Editing a minibinder against YceD

A lone tryptophan sits in one loop of the binding site on YceD, the large ribosomal RNA subunit accumulation protein of Sterolibacterium. Nearby, a helix presents leucines and acidic side chains. All structures and binding effects here are computer predictions, not measurements.

Target: MMQLSDVFIDSLEFARGGREMSGSVPLASLERLADMLADRNGELAWSVRGGMVDAPTGGQQACLLIEVSGEIRLVCQRCLKALPFRLAIDNRLLLVPPGKPWPEEDLEGMAHDSLDPIEALAEQPLLDLVEDEVLLALPIAPRHASCEVPAHDDGRAAASPFAKLAQLKR

Starting binder, 68 residues: KKIFKFIFKFFFNPGHRKLIRRFIDQLDKIDEEDFDEYNEQKIIKRFMKVPRFRKFFEKYIAIYLKNQ

Computed backbone of the complex, before any changes:
């Protein structure tokens, strides 16, 4: 059963074991995204891979590689119609065991692989990881590359009062 | 935009640099003529939905206010 909301992992064990899980999740299941979507039809592909990487200060650090991809429909902030948006997220989360010091980053050596640490959990909900990454990746003011402010006064007036004011002189 | 980069300077710590960088990157994507208090609040509201950002932000806002 691949309902993401029911999937929990021991994050350190998962990472140290080099384990991998993947699947898809319906947008309707992503409650924290609901107010950003023009509709909630469809699903996103996700994967989580565990691994070990070299720490900046030496030694090995457990990590999770999170990938989320798919198409969603955002609300265009100019024309207010649905805007297809392609997600392609790839982020590495470094796991900090409970009670262990938070890792320090050497600025000279880590510019391209900046740390993104999270606390390791014995029962990590995978849904939280996927939703967090999507929330952090979505644009704030999405707009079509080319679209027009609606010519109809009813829709445009509700969404763009300054455009209505600019037209008063015509 | 200046206020959030100022917060970055005072509150940035090594354990949250990437999360802070992602936040600053979102601020930089807003055109200057579109940047206002409303869009700034939308970014904060979006990131506050992420627990590790919320914990960071609430902790370091208290420190920022104390140092005023």
């Amino acid at each position: 059963m691949m309902q993401l909301s029911d999937v929990f992992i021991d994050s350190l064990e998962f990472a140290r074991g080099g384990r991998e899980m993947s699947g898809s999740v319906p947008l309707a299941s992503l409650e924290r995204l609901a107010d950003m979507l023009a509709d909630r039809n469809g699903e996103l592909a996700w994967s989580v891979r565990g691994g070990m990487v070299d720490a900046p200060t030496g030694g090995q650090q457990a990590c999770l590689l999170i990938e989320v991809s798919g198409e969603i429909r955002l609300v265009c902030q100019r024309c207010l119609k649905a805007l297809p948006f392609r997600l392609a997220i790839d982020n590495r989360l470094l796991l900090v065991p409970p009670g262990k010091p938070w890792p320090e980053e050497d600025l000279e050596g880590m510019a391209h692989d900046s740390l993104d640490p999270i606390e390791a959990l014995a029962e990590q909900p995978l849904l939280d990881l996927v939703e967090d990454e999507v929330l952090l990746a979505l644009p704030i003011a999405p707009r079509h590359a080319s679209c027009e402010v609606p010519a109809h006064d009813d829709g445009r007036a509700a969404a763009s009062p300054f455009a209505k004011l600019a037209q008063l002189k015509r | 935009k200046k206020i959030f980069k100022f917060i970055f300077k005072f509150f940035f710590n090594p354990g949250h640099r990437k999360l802070i960088r992602r936040f600053i990157d979102q601020l930089d994507k807003i055109d200057e003529e579109d940047f206002d208090e409303y869009n700034e609040q939308k970014i904060i509201k979006r990131f506050m939905k992420v627990p590790r950002f919320r914990k960071f932000f609430e902790k370091y806002i208290a420190i920022y206010l104390k140092n005023q």

Each step edits the parent sequence, meaning the best design so far, and is compared with it.

Q: Do D to S at position 31, E to K at position 37 and V to I at position 50 strengthen binding?

A: No, predicted binding gets weaker. The binder's loop residue V50 rests against target D132, L135 and L136, while its D31 and E37 have no lasting partners. The variant cannot be placed reliably, so the cause is unclear.

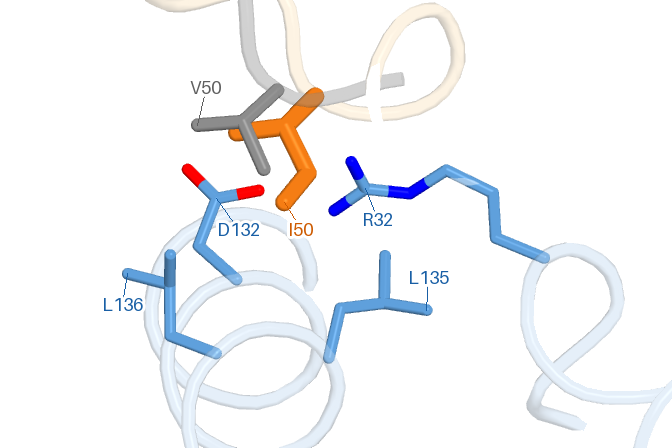
V to I at position 50 near target L135 and L136, with the old side chain gray, the new one orange and target residues blue. Each close-up shows one of several predicted models, with close polar atoms joined by dashes; a bond that most other predictions lack is treated as absent in the text.

Q: Does the binder bind better with Q to L at position 26, I to L at position 43 and V to T at position 50?

A: No, it is predicted to bind worse. Binder Q26, in helix 2, hydrogen-bonds to the backbone of target L138, which a leucine side chain cannot do. Binder I43 touches target I140, and threonine puts a hydroxyl at the greasy position 50. Without a dependable pose, these remain only suspects.

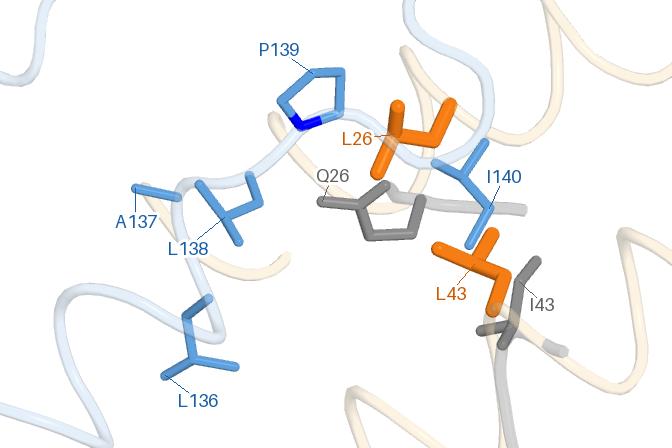
Q to L at position 26 and I to L at position 43, near target L138 and I140.

Q: What outcome is expected from I to W at position 43 and R to Y at position 46?

A: Binding is likely much impaired. In helix 4, binder R46 lies against target M36, L135, L138 and I140 and hydrogen-bonds to the backbone of L138 and P139. Bulky rings may crowd this spot, though the variant's placement is uncertain.

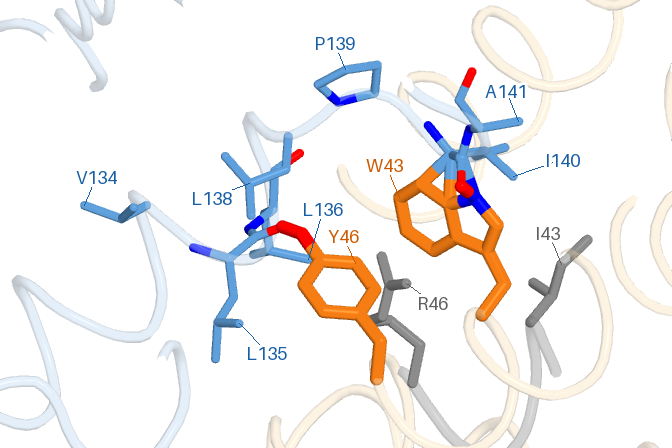
R to Y at position 46 and I to W at position 43, near target L138, P139 and I140.

Q: Are F to D at position 6, K to N at position 29 and V to I at position 50 likely to harm binding?

A: Yes, they are likely harmful. Binder F6 and K29 make no regular target contact, and no trustworthy pose emerges. Replacing a hydrophobic residue in helix 1 with aspartate might disturb the binder's fold.

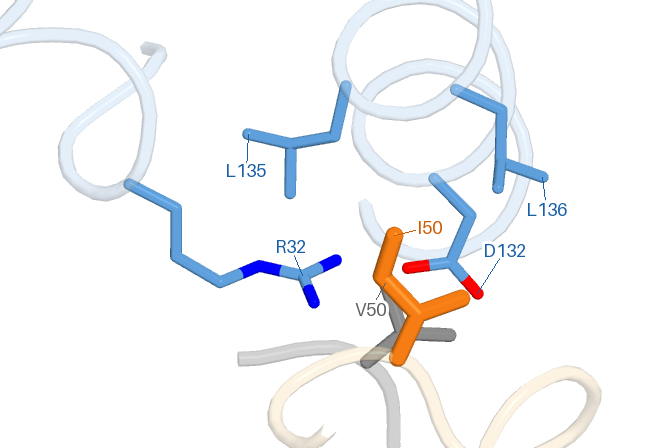
V to I at position 50, near target D132, L135 and L136.

Q: Would you say binding is tighter or looser with G to N at position 15 and R to F at position 46?

A: Far looser, by prediction, with no clear pose. The backbone of binder G15 hydrogen-bonds to target W102, and asparagine could reshape that loop. Phenylalanine, like tyrosine, may fit poorly at position 46.

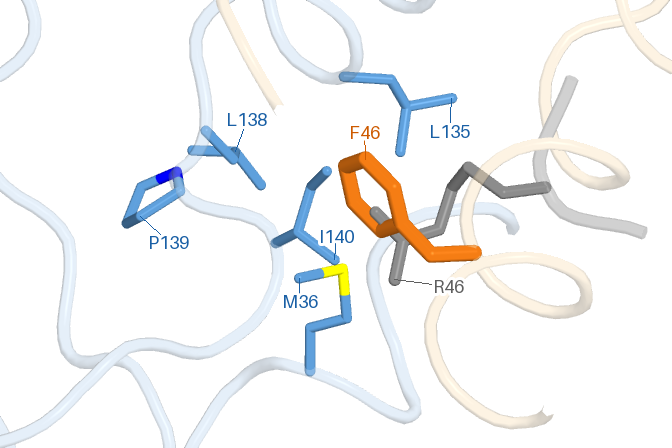
R to F at position 46, near target M36, L138 and I140.

Q: Do P to G at position 14 and R to Y at position 52 strengthen binding?

A: No, predicted binding gets much weaker. Binder P14 touches target E104, while binder R52, in helix 5, forms salt bridges with target D116, D132 and E133. The new pose is unreliable, but tyrosine has no positive charge to offer these acids.

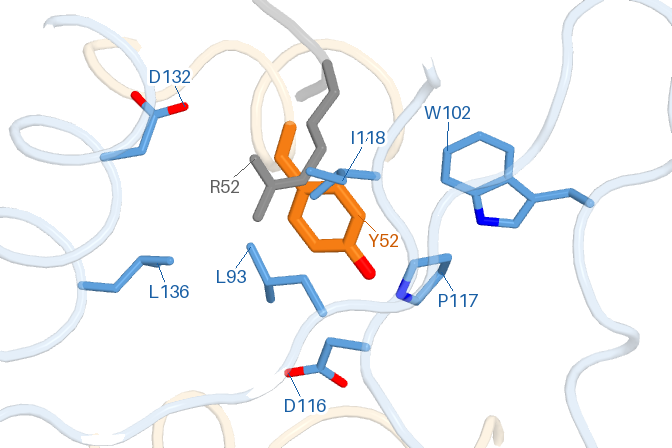
R to Y at position 52, near target D116, I118 and D132.

Q: Does the binder bind better with G to F at position 15, K to W at position 42 and V to F at position 50?

A: No, it is expected to bind worse. Large rings replace the binder's loop glycine, a lysine that grazes target Q77 and I140, and the valine beside target L136. Crowding is plausible, but there is no firm pose to confirm it.

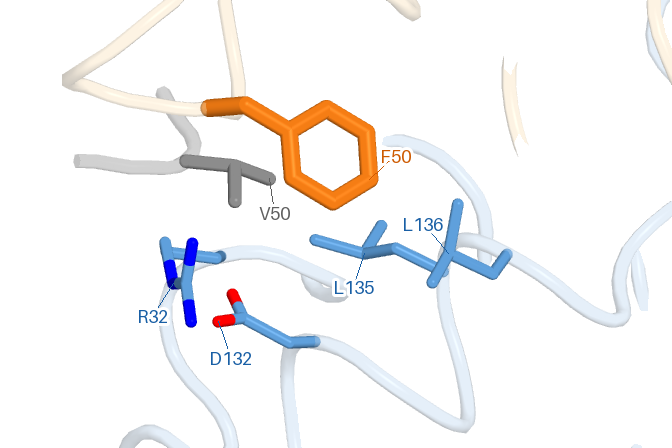
V to F at position 50, near target L135 and L136.

Q: What outcome is expected from I to L at position 30, R to H at position 46 and P to K at position 51?

A: Binding is likely improved, and this becomes the parent sequence. Binder L30 newly reaches target I140. The compact H46 keeps target M36 and I140 but gives up arginine's hydrogen bonds. Where proline only brushed the target, binder K51 forms a salt bridge with target D128 and a backbone hydrogen bond to D132, despite the nearby positive R32. These gains may outweigh the losses, which include binder G15's bond to target W102, but no edit can be credited alone.

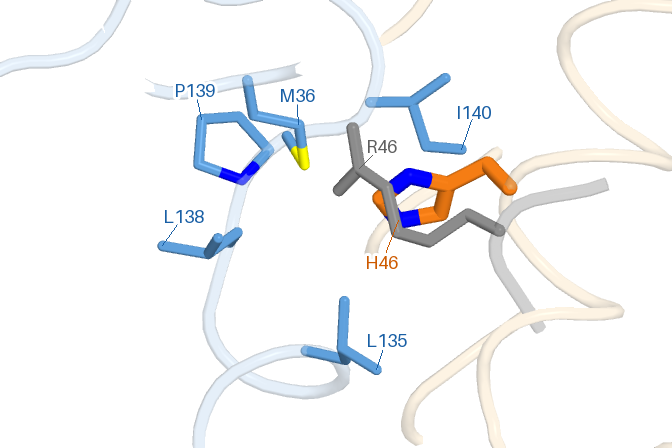
R to H at position 46, near target M36 and I140.

Q: Are F to M at position 11, P to M at position 14 and E to K at position 37 likely to harm binding?

A: No, they are likely beneficial and are carried forward. Binder M11 stays off the interface, and position 14 trades target E104 for a faint touch on W102. Previously unengaged, position 37 now hydrogen-bonds to the backbone of target Q77. Binder R17 and E33 also gain salt bridges with target E105 and R78, respectively, which may help.

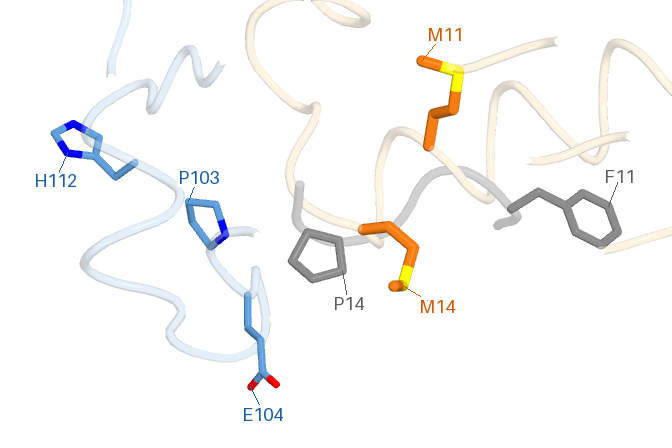
P to M at position 14 and F to M at position 11, with target P103, E104 and H112.

Q: Would you say binding is tighter or looser with H to I at position 16, Q to Y at position 26 and R to F at position 52?

A: Much looser, in the prediction. Binder H16 rests on target W102, Q26 bonds to the target backbone at L135, L136 and L138, and R52 pairs with target D116 and E133. The variant has no settled pose, but losing these polar anchors is a plausible cause.

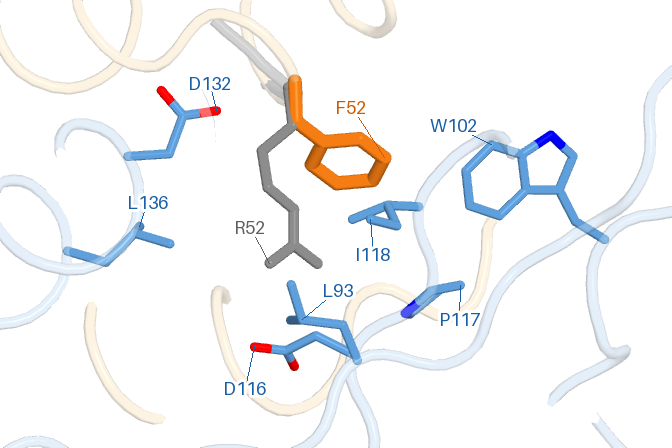
R to F at position 52, near target D116, I118 and D132.

Q: Do E to M at position 32, E to L at position 33 and D to Y at position 34 strengthen binding?

A: No, predicted binding stays about the same, and the edits are dropped. In helix 3, position 32 remains unengaged, position 33 loses salt bridges with target R78 and R143, and position 34 exchanges its bridge to R143 for contact with target Q77. These charge pairs seem dispensable, perhaps because water competes for them.

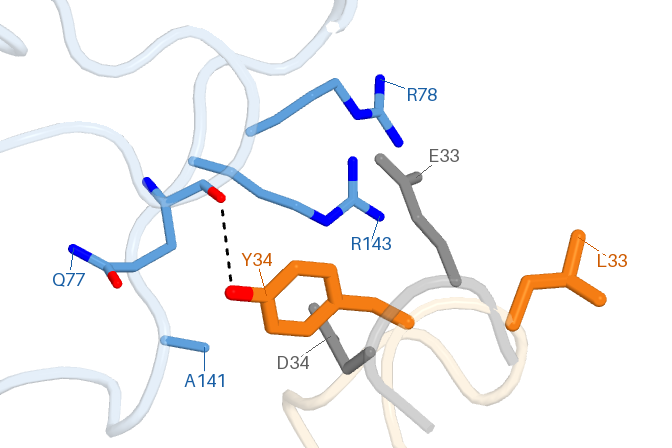
D to Y at position 34 and E to L at position 33, near target Q77, R78 and R143.

Q: Does the binder bind better with F to K at position 35 and F to Y at position 57?

A: Yes, it is predicted to bind better, and both edits stay. Position 35 loses its contact with target F162, and position 57 touches the target neither before nor after. The pose shifts, easing binder K51 away from the like-charged target R32, but the contacts do not clearly explain the gain.

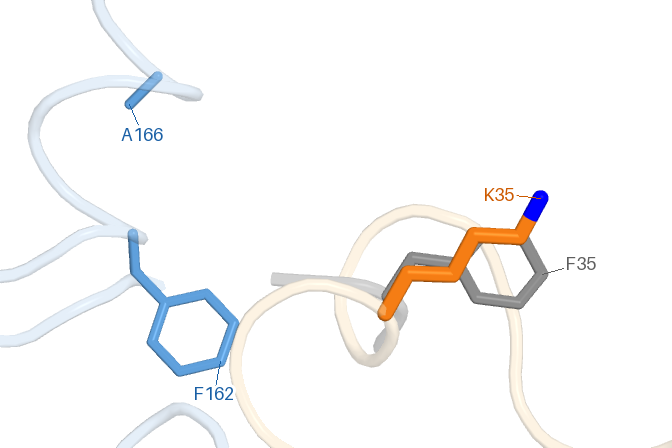
F to K at position 35, with target F162 and A166.

Q: What outcome is expected from F to L at position 8, Q to K at position 26 and I to L at position 43?

A: Binding is likely improved, giving a new parent sequence. Position 8 stays off the target, and position 43 still just skims target I140. Binder K26 preserves glutamine's contact with I140 and its hydrogen bonds to the backbone of target L135 and L138. Lysine's charge may suit the carbonyls at this helix end, though the edit is not tested alone.

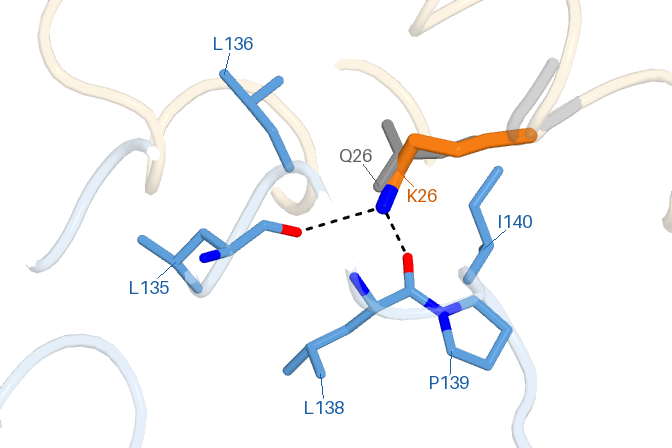
Q to K at position 26, near target L135, L138 and I140.

Q: Are R to I at position 21 and R to Y at position 52 likely to harm binding?

A: Yes, they are likely harmful. Position 21 loses its salt bridge with target E105. Binder Y52 keeps target I118 and adds contact and a hydrogen bond with P117, but loses the bridge to D116. The new contacts apparently cannot repay the lost charge pairs.

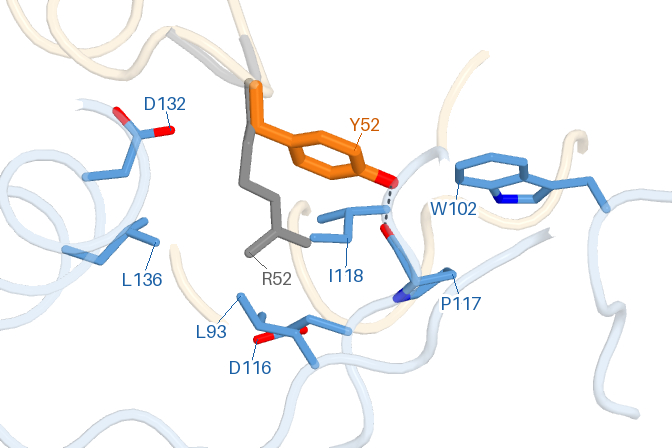
R to Y at position 52, near target D116, P117 and I118.

Q: Would you say binding is tighter or looser with V to I at position 50 and Y to F at position 60?

A: Looser, according to the model. Binder I50 touches target L135 as well as valine's partner L136, while position 60 remains away from the target. Binder K18 loses its hydrogen bond to target N91, but the cause of the decline is uncertain.

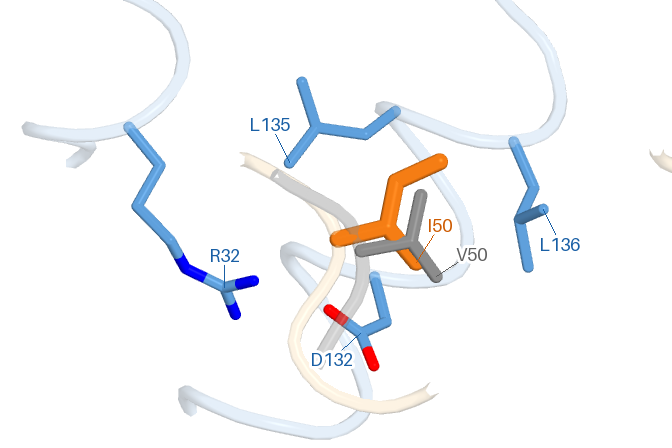
V to I at position 50, beside target L135 and L136.

Q: Do N to D at position 39 and V to I at position 50 strengthen binding?

A: No, predicted binding stays about the same, so the parent sequence stands. Loop position 39 has no target partner either way. Binder I50 again adds target L135, and binder K18 again loses target N91, suggesting that these changes alone do not explain the previous decline.

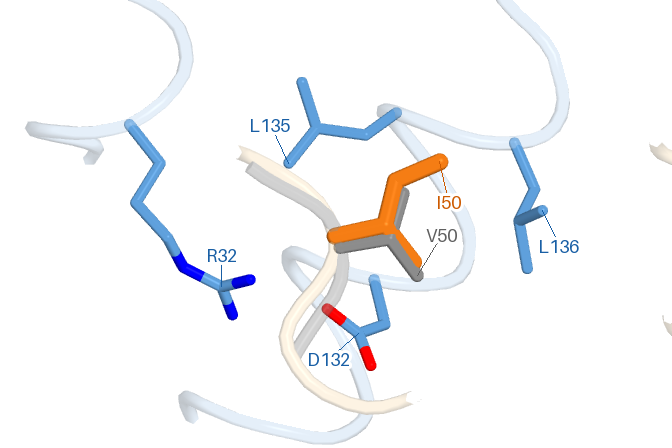
V to I at position 50, with target R32, D132, L135 and L136.

Q: Does the binder bind better with R to Y at position 17, K to H at position 18 and R to K at position 52?

A: No, it is predicted to bind far worse. Binder Y17 keeps target E105 and adds M110, while H18 swaps a hydrogen bond to target N91 for one to the L115 backbone. Binder K52 bridges target D116 and E133 but loses I118. Charge alone may be insufficient at position 52, although the other edits could be responsible.

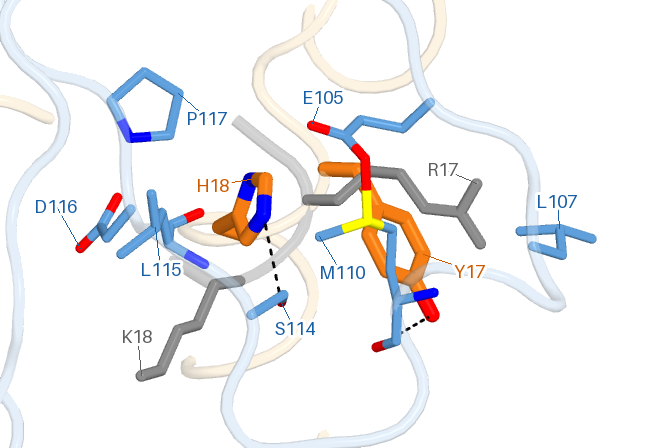
K to H at position 18 and R to Y at position 17, near target E105, M110 and L115.

Q: What outcome is expected from F to Q at position 23, I to T at position 24 and I to L at position 61?

A: Binding is likely comparable, and the edits are not kept. Binder Q23 touches target L136 as phenylalanine does, so a ring seems unnecessary there. Positions 24 and 61 remain clear of the target.

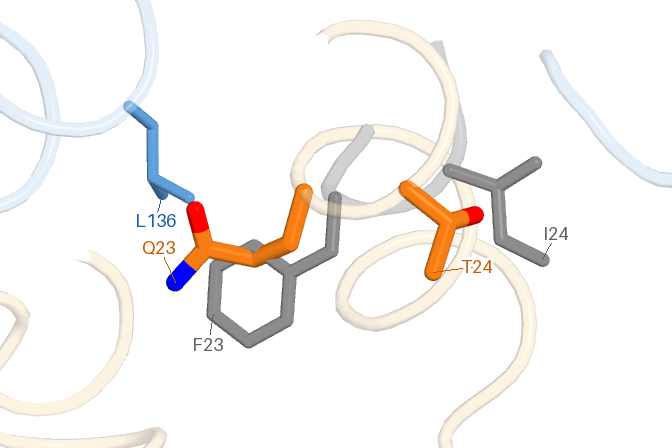
F to Q at position 23 and I to T at position 24, with target L136.

The best design comes from step 13 and combines the edits of steps 8, 9, 12 and 13. It has a confidently modelled interface and is predicted to bind far better than the start.

Final binder: KKIFKFILKFMFNMGHRKLIRRFIDKLDKLDEEDKDKYNEQKLIKHFMKVKRFRKFYEKYIAIYLKNQ

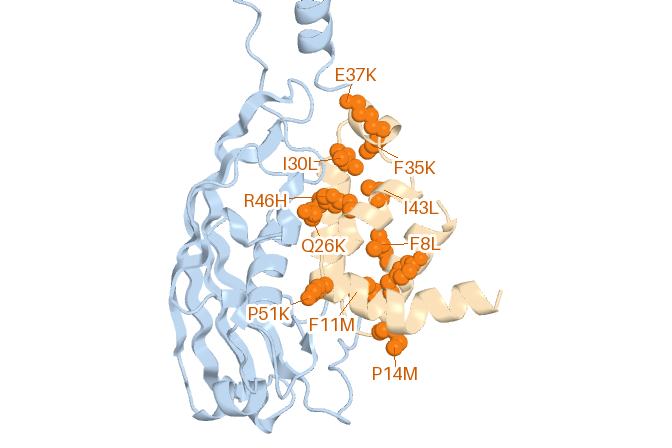
The final complex, with the target pale blue, the binder pale orange and side chains that differ from the start as orange spheres.

The predictions favor covering two hydrophobic residues on this target: L136 with binder L19, F23 and V50, and I140 with binder L27, L30, Y38, H46 and F47. Position 26 suits a hydrogen-bond donor, lysine or glutamine, that reaches the target backbone. The target's acids call for positive partners: binder R21 for E105, R22 for E133, K49 for D35, K51 for D128 and R52 for D116. Arginine looks best at position 52, perhaps because it both pairs with D116 and leans on target I118.

The predictions argue against replacing that arginine, putting phenylalanine or tyrosine at position 46, or putting leucine or tyrosine at position 26, though each is tested only alongside other edits. Enlarging binder V50 brings no predicted gain, while position 23 and the acids of helix 3 appear tolerant of change.